Mutating a nanobody against a Methanobacterium DUF2267 protein

The target is a DUF2267 domain-containing protein from Methanobacterium.

Target sequence: MVKTAFSSIEKSTQKTKEWLHEMQDDLGWEDENMVYIAFRSVIQTLRDRLPLEEAIELGDELPMVMKGIYYEGYSTRHKPDKIKNREEFFQKVQEKTPKRPIKTEEATRAVFHLLENRLGGAGEIKQVRSNLPKDIQNLWKSSTSKK

Starting nanobody, numbered sequentially along the chain: QVQLVESGGGLVQAGGSLRLSCAVSGRTSDIAIMGWFRQAPGKEREFVATILLLYNVELYADSVKGRFTISRDTAKNMVFLQMNSLKIEDTALYYCAVTYSTSGRAMIRPDGMDYWGQGTQVTVSS

The two are predicted to dock like this:
Amino acid sequence: MVKTAFSSIEKSTQKTKEWLHEMQDDLGWEDENMVYIAFRSVIQTLRDRLPLEEAIELGDELPMVMKGIYYEGYSTRHKPDKIKNREEFFQKVQEKTPKRPIKTEEATRAVFHLLENRLGGAGEIKQVRSNLPKDIQNLWKSSTSKK
Amino acid sequence: QVQLVESGGGLVQAGGSLRLSCAVSGRTSDIAIMGWFRQAPGKEREFVATILLLYNVELYADSVKGRFTISRDTAKNMVFLQMNSLKIEDTALYYCAVTYSTSGRAMIRPDGMDYWGQGTQVTVSS
Repeated sequence: MVKTAFSSIEKSTQKTKEWLHEMQDDLGWEDENMVYIAFRSVIQTLRDRLPLEEAIELGDELPMVMKGIYYEGYSTRHKPDKIKNREEFFQKVQEKTPKRPIKTEEATRAVFHLLENRLGGAGEIKQVRSNLPKDIQNLWKSSTSKK
Repeated sequence: QVQLVESGGGLVQAGGSLRLSCAVSGRTSDIAIMGWFRQAPGKEREFVATILLLYNVELYADSVKGRFTISRDTAKNMVFLQMNSLKIEDTALYYCAVTYSTSGRAMIRPDGMDYWGQGTQVTVSS
């Protein structure tokens, strides 16, 4: 009999890997570390841009392990960040990455596609998108054309 | 059962500081969220600051950001609220609360809390 707590951890770890592999396939990147770093940097930038209630509600939609990644370093003391356009968003993403260049627009689009593909049936993703400036909303493309 | 005992309230002049403490005892191992709520005369109980314990995430109401700091002593099951730059509108009965729920609604809503302390009065005078 698998214990419930350990089973939940194993399921969340497996789901996290599935999400990151989907993102990796979308990006075409060979380096899994870079896929992970891109995911972390973009999702945390999104977290920091959202109003408190929306940031919390998005967190509730994530698998447990990804929720931990999402909440690492979060504080509402100086949030939400004032990000008005995609270039400011990309700058914040780059600030959260190692000192190696990444394709921040490509990474951002991949994370937004991932969220839409995995969570698009939840009203919360629509609410998250509507809270962003239109310039950033336009980055939100579905990857369903790749099915 | 969980027991919550607040302390540290009192009368303070505007611009002053107070530090609230809450001792939590009983069944504490599964508590997911701890924090502070307040109720001013004639108003509904409202969120002030909470900690999601698993991730050590600190959440603050807009009205207290930059002035209040929540903290905890994990070993002693205590939670604290450092209140600086106090304003007259901070006058309220301050409650410590905890819940086993990890839902986002429980992080910032009074109806998401499982257990409450008796409250400690904070009065800010001009």

All structures and binding outcomes here are computed predictions, not measurements.

1. The binder's Gly104, in CDR3, makes a backbone hydrogen bond to target Asp60. Does the Gly104→Trp mutant lose affinity? Prediction: yes, affinity is lost, and the starting design remains the current lead. The mutant has no reliable pose, perhaps because an indole cannot fit where the backbone lies so close to the target.

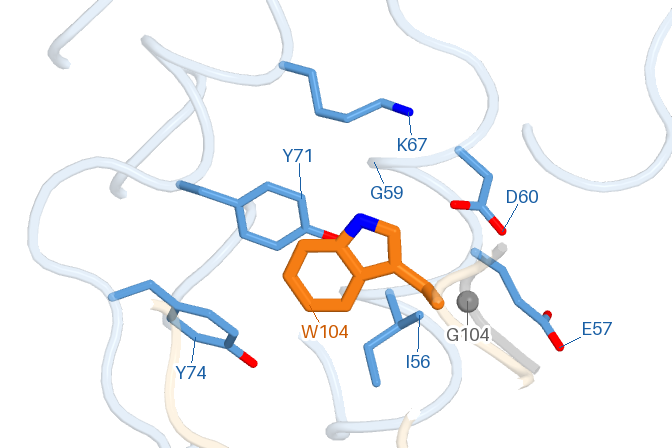
Gly104→Trp overlaid on the earlier pose near target Ile56, Glu57 and Asp60, with the old side chain gray, the new one orange and target residues blue. These views use one predicted model apiece and draw its polar contacts as dashes; the description keeps to bonds found in a majority of the models.

2. The binder's Ala32, in CDR1, has no steady target contact. Is Ala32→Asn a stronger binder, a weaker binder, or no change? Prediction: no real change, so alanine stays. Asparagine also makes no lasting contact, so its amide apparently has nothing on the target to pair with.

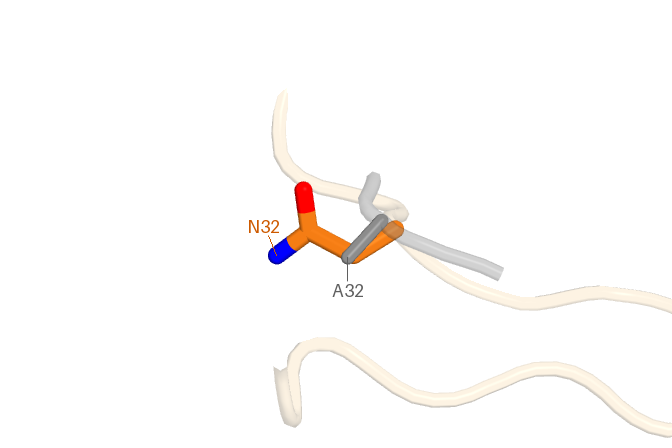
Ala32→Asn, with no target residue close enough to draw.

3. Back at the binder's Gly104, bonded through its backbone to target Asp60, is Gly104→Ala one to keep, to cut, or indifferent? Prediction: keep; binding improves, making this the current lead. Ala104 packs against target Ile56, Glu57 and Asp60, and binder Glu58 gains a backbone hydrogen bond to target Thr76. A methyl group probably fills a space too small for tryptophan.

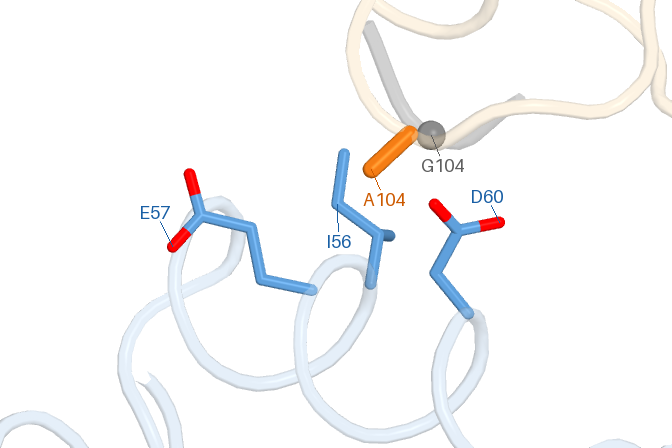
Gly104→Ala beside target Ile56, Glu57 and Asp60.

4. The binder's Ile108, in CDR3, rests against Leu52, Glu53 and Ile56 of a target helix. Does Ile108→Leu lose affinity? Prediction: yes, affinity drops, and isoleucine stays. Leucine misses target Ile56, which binder Leu59 now touches, and binder Glu58 and Tyr60 lose their salt bridge and hydrogen bond, respectively, to target Arg77. Moving the side chain's branch point may shift how this particular design sits.

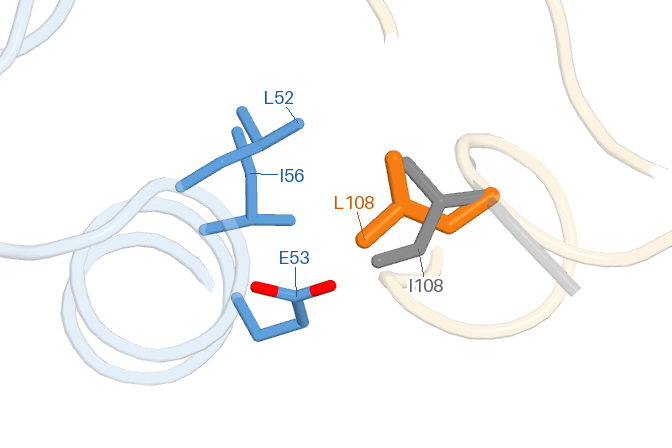
Ile108→Leu beside target Leu52, Glu53 and Ile56.

5. The binder's Arg105, in CDR3, has no consistent target contact. Where does Arg105→Trp belong: stronger, weaker, or unchanged? Prediction: a much weaker binder, so it is dropped. No dependable pose emerges, which the old contacts do not explain.

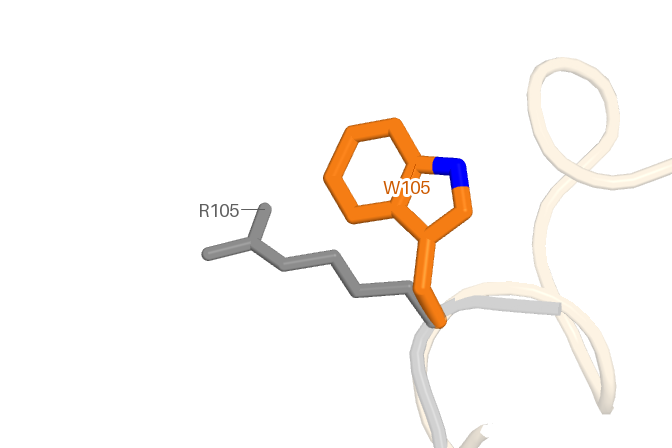
Arg105→Trp, with no target residue near enough to show.

6. The binder's Tyr55, in CDR2, lies against target Lys67, Gly68 and Tyr71, while its Met107, in CDR3, touches target Ile56 and Tyr71. What is the call on Tyr55→Phe with Met107→Ala: keep, cut, or indifferent? Prediction: keep; binding improves, and the pair joins the current lead. Phe55 holds the same contacts without a hydroxyl, while Ala107 loses touch. Binder Ser103 and the Arg105 backbone gain hydrogen bonds to target Asp60, though binder Leu59 leaves target Tyr74 and Ala104 leaves target Glu57. CDR3 may be resettling against the helix, but neither mutation can be credited alone.

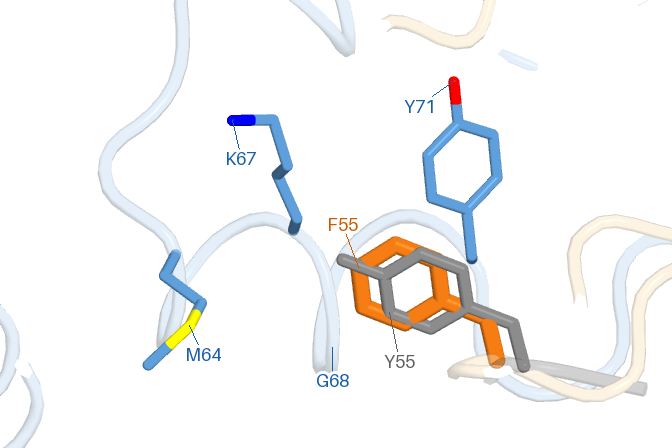
Tyr55→Phe beside target Met64, Lys67, Gly68 and Tyr71.

7. The binder's Arg105 now forms a salt bridge with target Glu57 and a backbone hydrogen bond to target Asp60. Does Arg105→Trp lose affinity in this setting? Prediction: yes, a great deal, so arginine stays. Tryptophan retains only the backbone bond, and binder Lys65 loses its hydrogen bond to the target's Thr76 backbone. Removing a positive charge beside an acidic patch plausibly contributes here, though this mutation also fared badly without that salt bridge to lose.

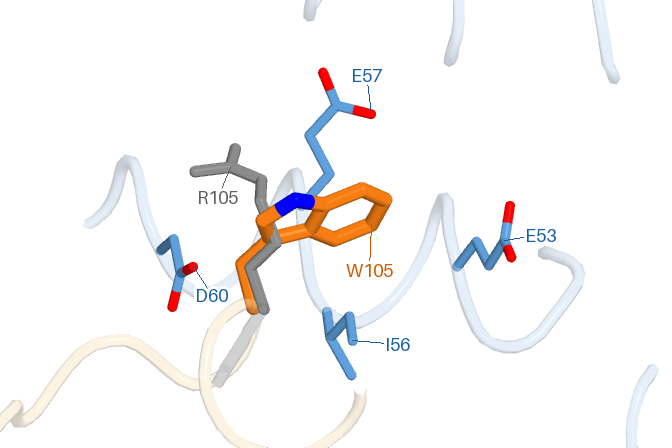
Arg105→Trp beside target Glu53, Ile56, Glu57 and Asp60.

8. In CDR2, the binder's Leu52 touches target Tyr71, and its Phe55 covers target Lys67, Gly68 and Tyr71. Does Leu52→Tyr with Phe55→Trp bind more strongly, more weakly, or the same? Prediction: more weakly, and neither is kept. Both new rings reach Tyr71, but Trp55 misses Gly68, and binder Ser103 and Arg105 lose their hydrogen bonds to target Asp60. The added bulk of either or both may push the binder out of position.

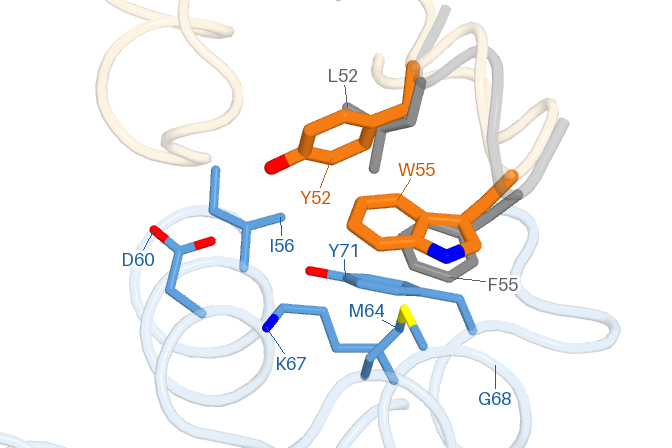
Leu52→Tyr and Phe55→Trp near target Lys67, Gly68 and Tyr71.

9. The binder's Ser103, in CDR3, hydrogen-bonds to target Asp60. Keep, cut, or indifferent for Ser103→Lys? Prediction: keep; binding improves, and this becomes the current lead. Lysine lies against Asp60 in place of the hydrogen bond, and binder Val57 gains contact with target Tyr74. Its positive charge likely suits this acidic surface, although no salt bridge appears.

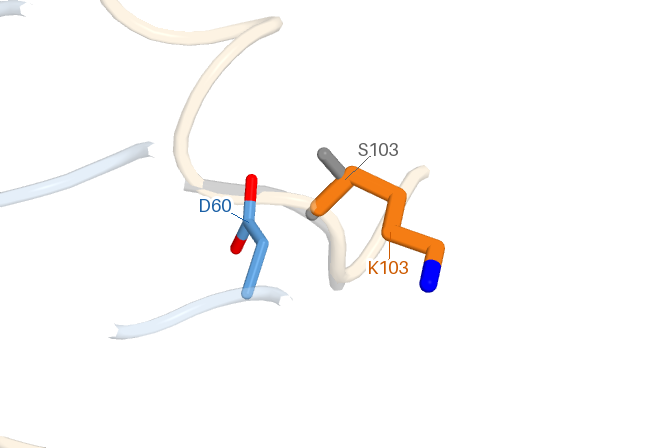
Ser103→Lys beside target Asp60.

10. The binder's Ala104 touches target Ile56 and bonds through its backbone to target Asp60. Does Ala104→Arg cost affinity? Prediction: yes, heavily, so alanine stays. The mutant finds no credible pose. As with tryptophan at this position, size is the likely problem, even with acidic target residues nearby.

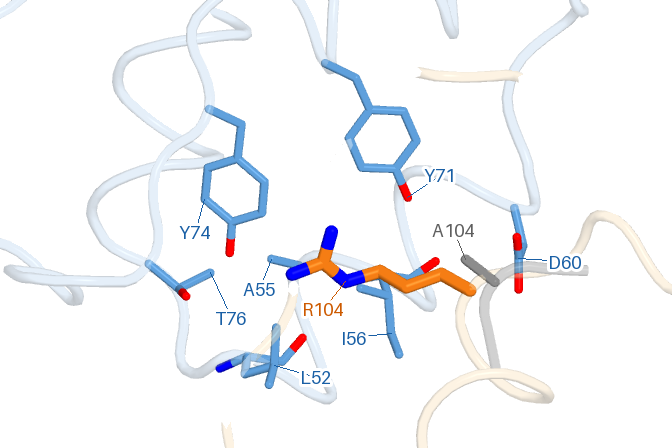
Ala104→Arg overlaid on the earlier pose near target Ile56, Asp60, Tyr71 and Tyr74.

11. The binder's Leu53, in CDR2, has no steady contact, and its Thr102 only grazes target Asp60. Its Arg105 now forms salt bridges with target Glu57, Asp60 and Glu61, and its Ile108 touches target Glu53 and Ile56. Together, are Leu53→Val, Thr102→Pro, Arg105→Trp and Ile108→Leu stronger, weaker, or no change? Prediction: a stronger binder, and all four enter the current lead. Val53 stays clear of the target, Pro102 still grazes Asp60, Trp105 keeps only the backbone bond to Asp60, and Leu108 adds target Leu52 to its contacts. Binder Ala104 leaves target Ile56, and binder Lys65 loses its bond to the target's Lys79 backbone. These contacts do not readily explain the gain. Trp105 and Leu108 each hurt alone in earlier designs, so context seems to matter; perhaps proline stiffens CDR3 in a shape that accommodates them.

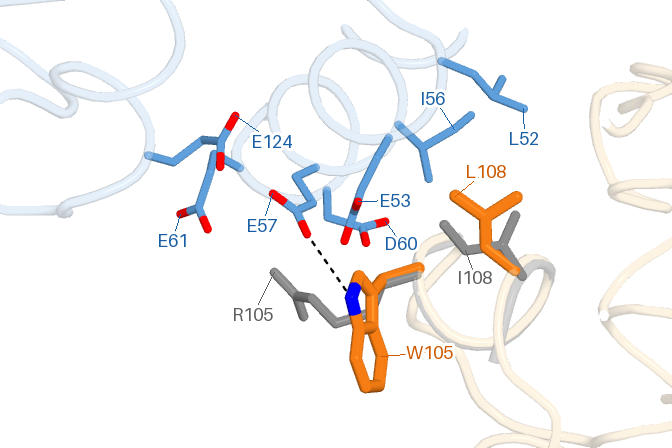
Arg105→Trp and Ile108→Leu near target Leu52, Glu53, Ile56, Glu57 and Asp60.

12. The binder's Leu52 touches target Tyr71, its Leu59 target Ile56, its Lys103 target Asp60, and its Leu108 target Leu52, Glu53 and Ile56. Should the set Leu52→Gly, Leu59→Phe, Lys103→Arg and Leu108→Arg be kept, cut, or met with indifference? Prediction: cut; binding worsens sharply. No trustworthy pose remains. Glycine removes a nonpolar contact and Arg108 brings charge to a largely greasy patch, but the blame cannot be assigned to any one mutation.

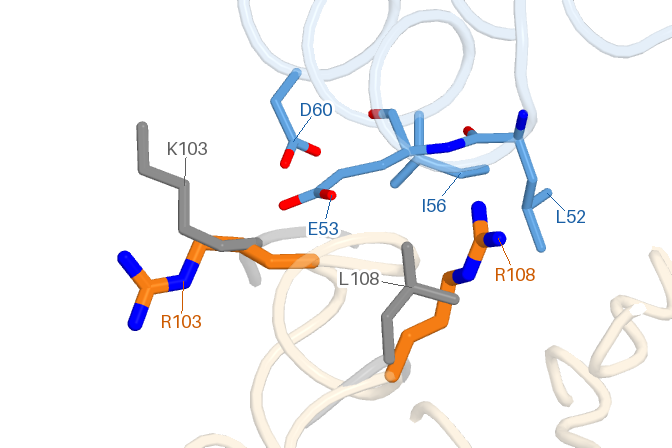
Lys103→Arg and Leu108→Arg overlaid on the earlier pose near target Leu52, Glu53, Ile56 and Asp60.

13. The binder's Val57, in CDR2, sits against target Tyr71 and Tyr74. Does Val57→Phe lose affinity? Prediction: yes, by a wide margin, and valine stays. Phenylalanine touches only Tyr74. Binder Leu52 loses target Tyr71 and binder Phe55 loses target Gly68, although binder Lys65 regains its bond to the target's Thr76 backbone. The ring probably wedges CDR2 away from the helix.

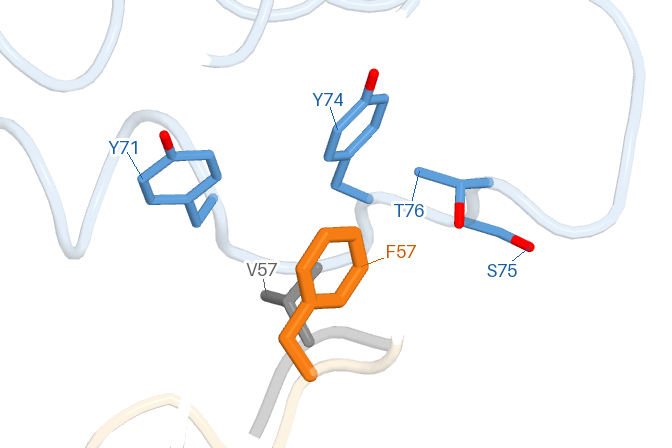
Val57→Phe beside target Tyr71, Tyr74, Ser75 and Thr76.

14. The binder's Ala104 and Trp105 both hydrogen-bond to target Asp60 through their backbones. Which bin takes Ala104→Gly with Trp105→Phe: stronger, weaker, or no change? Prediction: essentially no change, and the current lead stands. Both bonds survive, Phe105 touches target Glu57, and binder Tyr60 gains a hydrogen bond to target Arg77. Backbone bonding may matter most here, provided position 104 stays small.

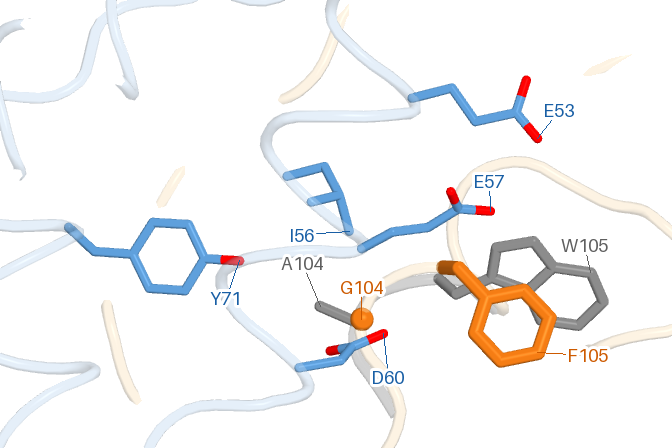
Ala104→Gly and Trp105→Phe near target Ile56, Glu57 and Asp60.

15. The binder's Asn56 (CDR2) and Tyr100 (CDR3) make no steady contact, while its Pro102 brushes target Asp60 and its Lys103 rests on it. What is the call on Asn56→Asp, Tyr100→Arg, Pro102→Ser and Lys103→Ser: keep, cut, or indifferent? Prediction: cut; binding becomes much worse. Ser103 hydrogen-bonds to Asp60, and the other new residues have no lasting contact. Giving up lysine reverses an earlier gain, and losing Pro102 or Tyr100 might loosen the loop, but these effects are not separated.

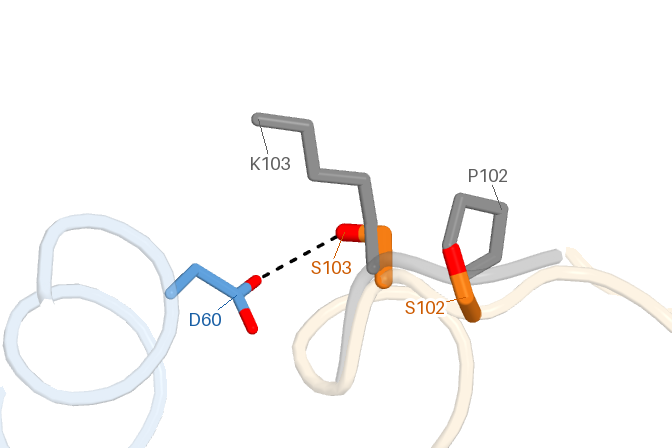
Pro102→Ser and Lys103→Ser near target Asp60.

16. The binder's Glu58, in CDR2, makes a backbone hydrogen bond to target Thr76 and a salt bridge with target Arg77, while its Leu108 covers target Leu52, Glu53 and Ile56. Does Glu58→Thr with Leu108→Ser lose affinity? Prediction: yes, severely, and both are discarded. No convincing pose forms. Threonine cannot make the salt bridge and serine offers little nonpolar surface, so either loss could be responsible.

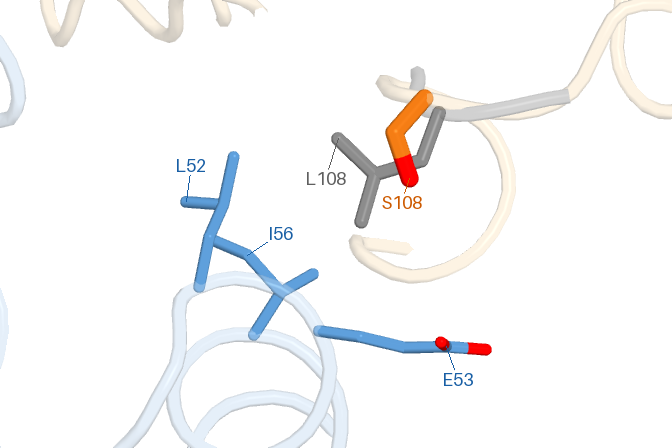
Leu108→Ser overlaid on the earlier pose near target Leu52, Glu53 and Ile56.

The best design overall is mutant 11, which has a confidently modelled interface and is predicted to bind far better than the start. It carries Leu53→Val, Tyr55→Phe, Thr102→Pro, Ser103→Lys, Gly104→Ala, Arg105→Trp, Met107→Ala and Ile108→Leu.

Final sequence: QVQLVESGGGLVQAGGSLRLSCAVSGRTSDIAIMGWFRQAPGKEREFVATILVLFNVELYADSVKGRFTISRDTAKNMVFLQMNSLKIEDTALYYCAVTYSPKAWAALRPDGMDYWGQGTQVTVSS

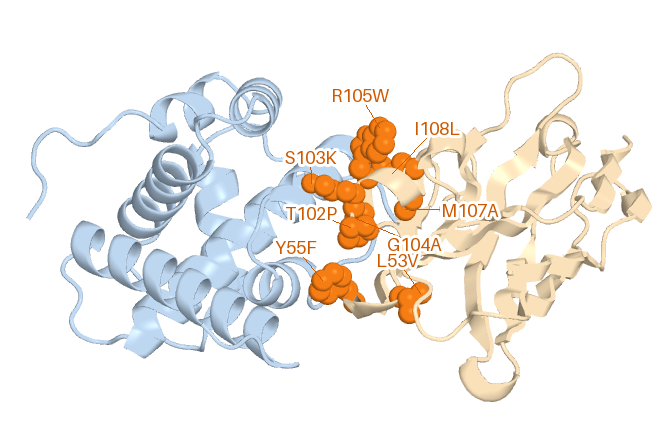
The final complex, with the target pale blue, the binder pale orange and side chains that differ from the start as orange spheres.

What does this target want from a binder? The predictions favor nonpolar cover for target Leu52 and Ile56, supplied by binder Phe47, Leu59 and a branched hydrophobic residue at 108. Around target Lys67, Gly68, Tyr71 and Tyr74, they favor a single ring at binder 55 beside the compact Leu52 and Val57. At target Asp60, they favor lysine at binder 103, a small residue at 104, and backbone hydrogen bonds from 104 and 105. The target loop from Thr76 to His78 is held by binder Glu58, Tyr60 and Lys65, with Glu58 supplying a negative charge for Arg77.

The predictions argue most clearly against bulk at binder 104 or 57. Less certainly, since these came in groups, they discourage larger rings at 52 and 55 and polar residues at 108. Trp105 and Leu108 are favored only within the combination that brought them in, so neither should be assumed to help alone.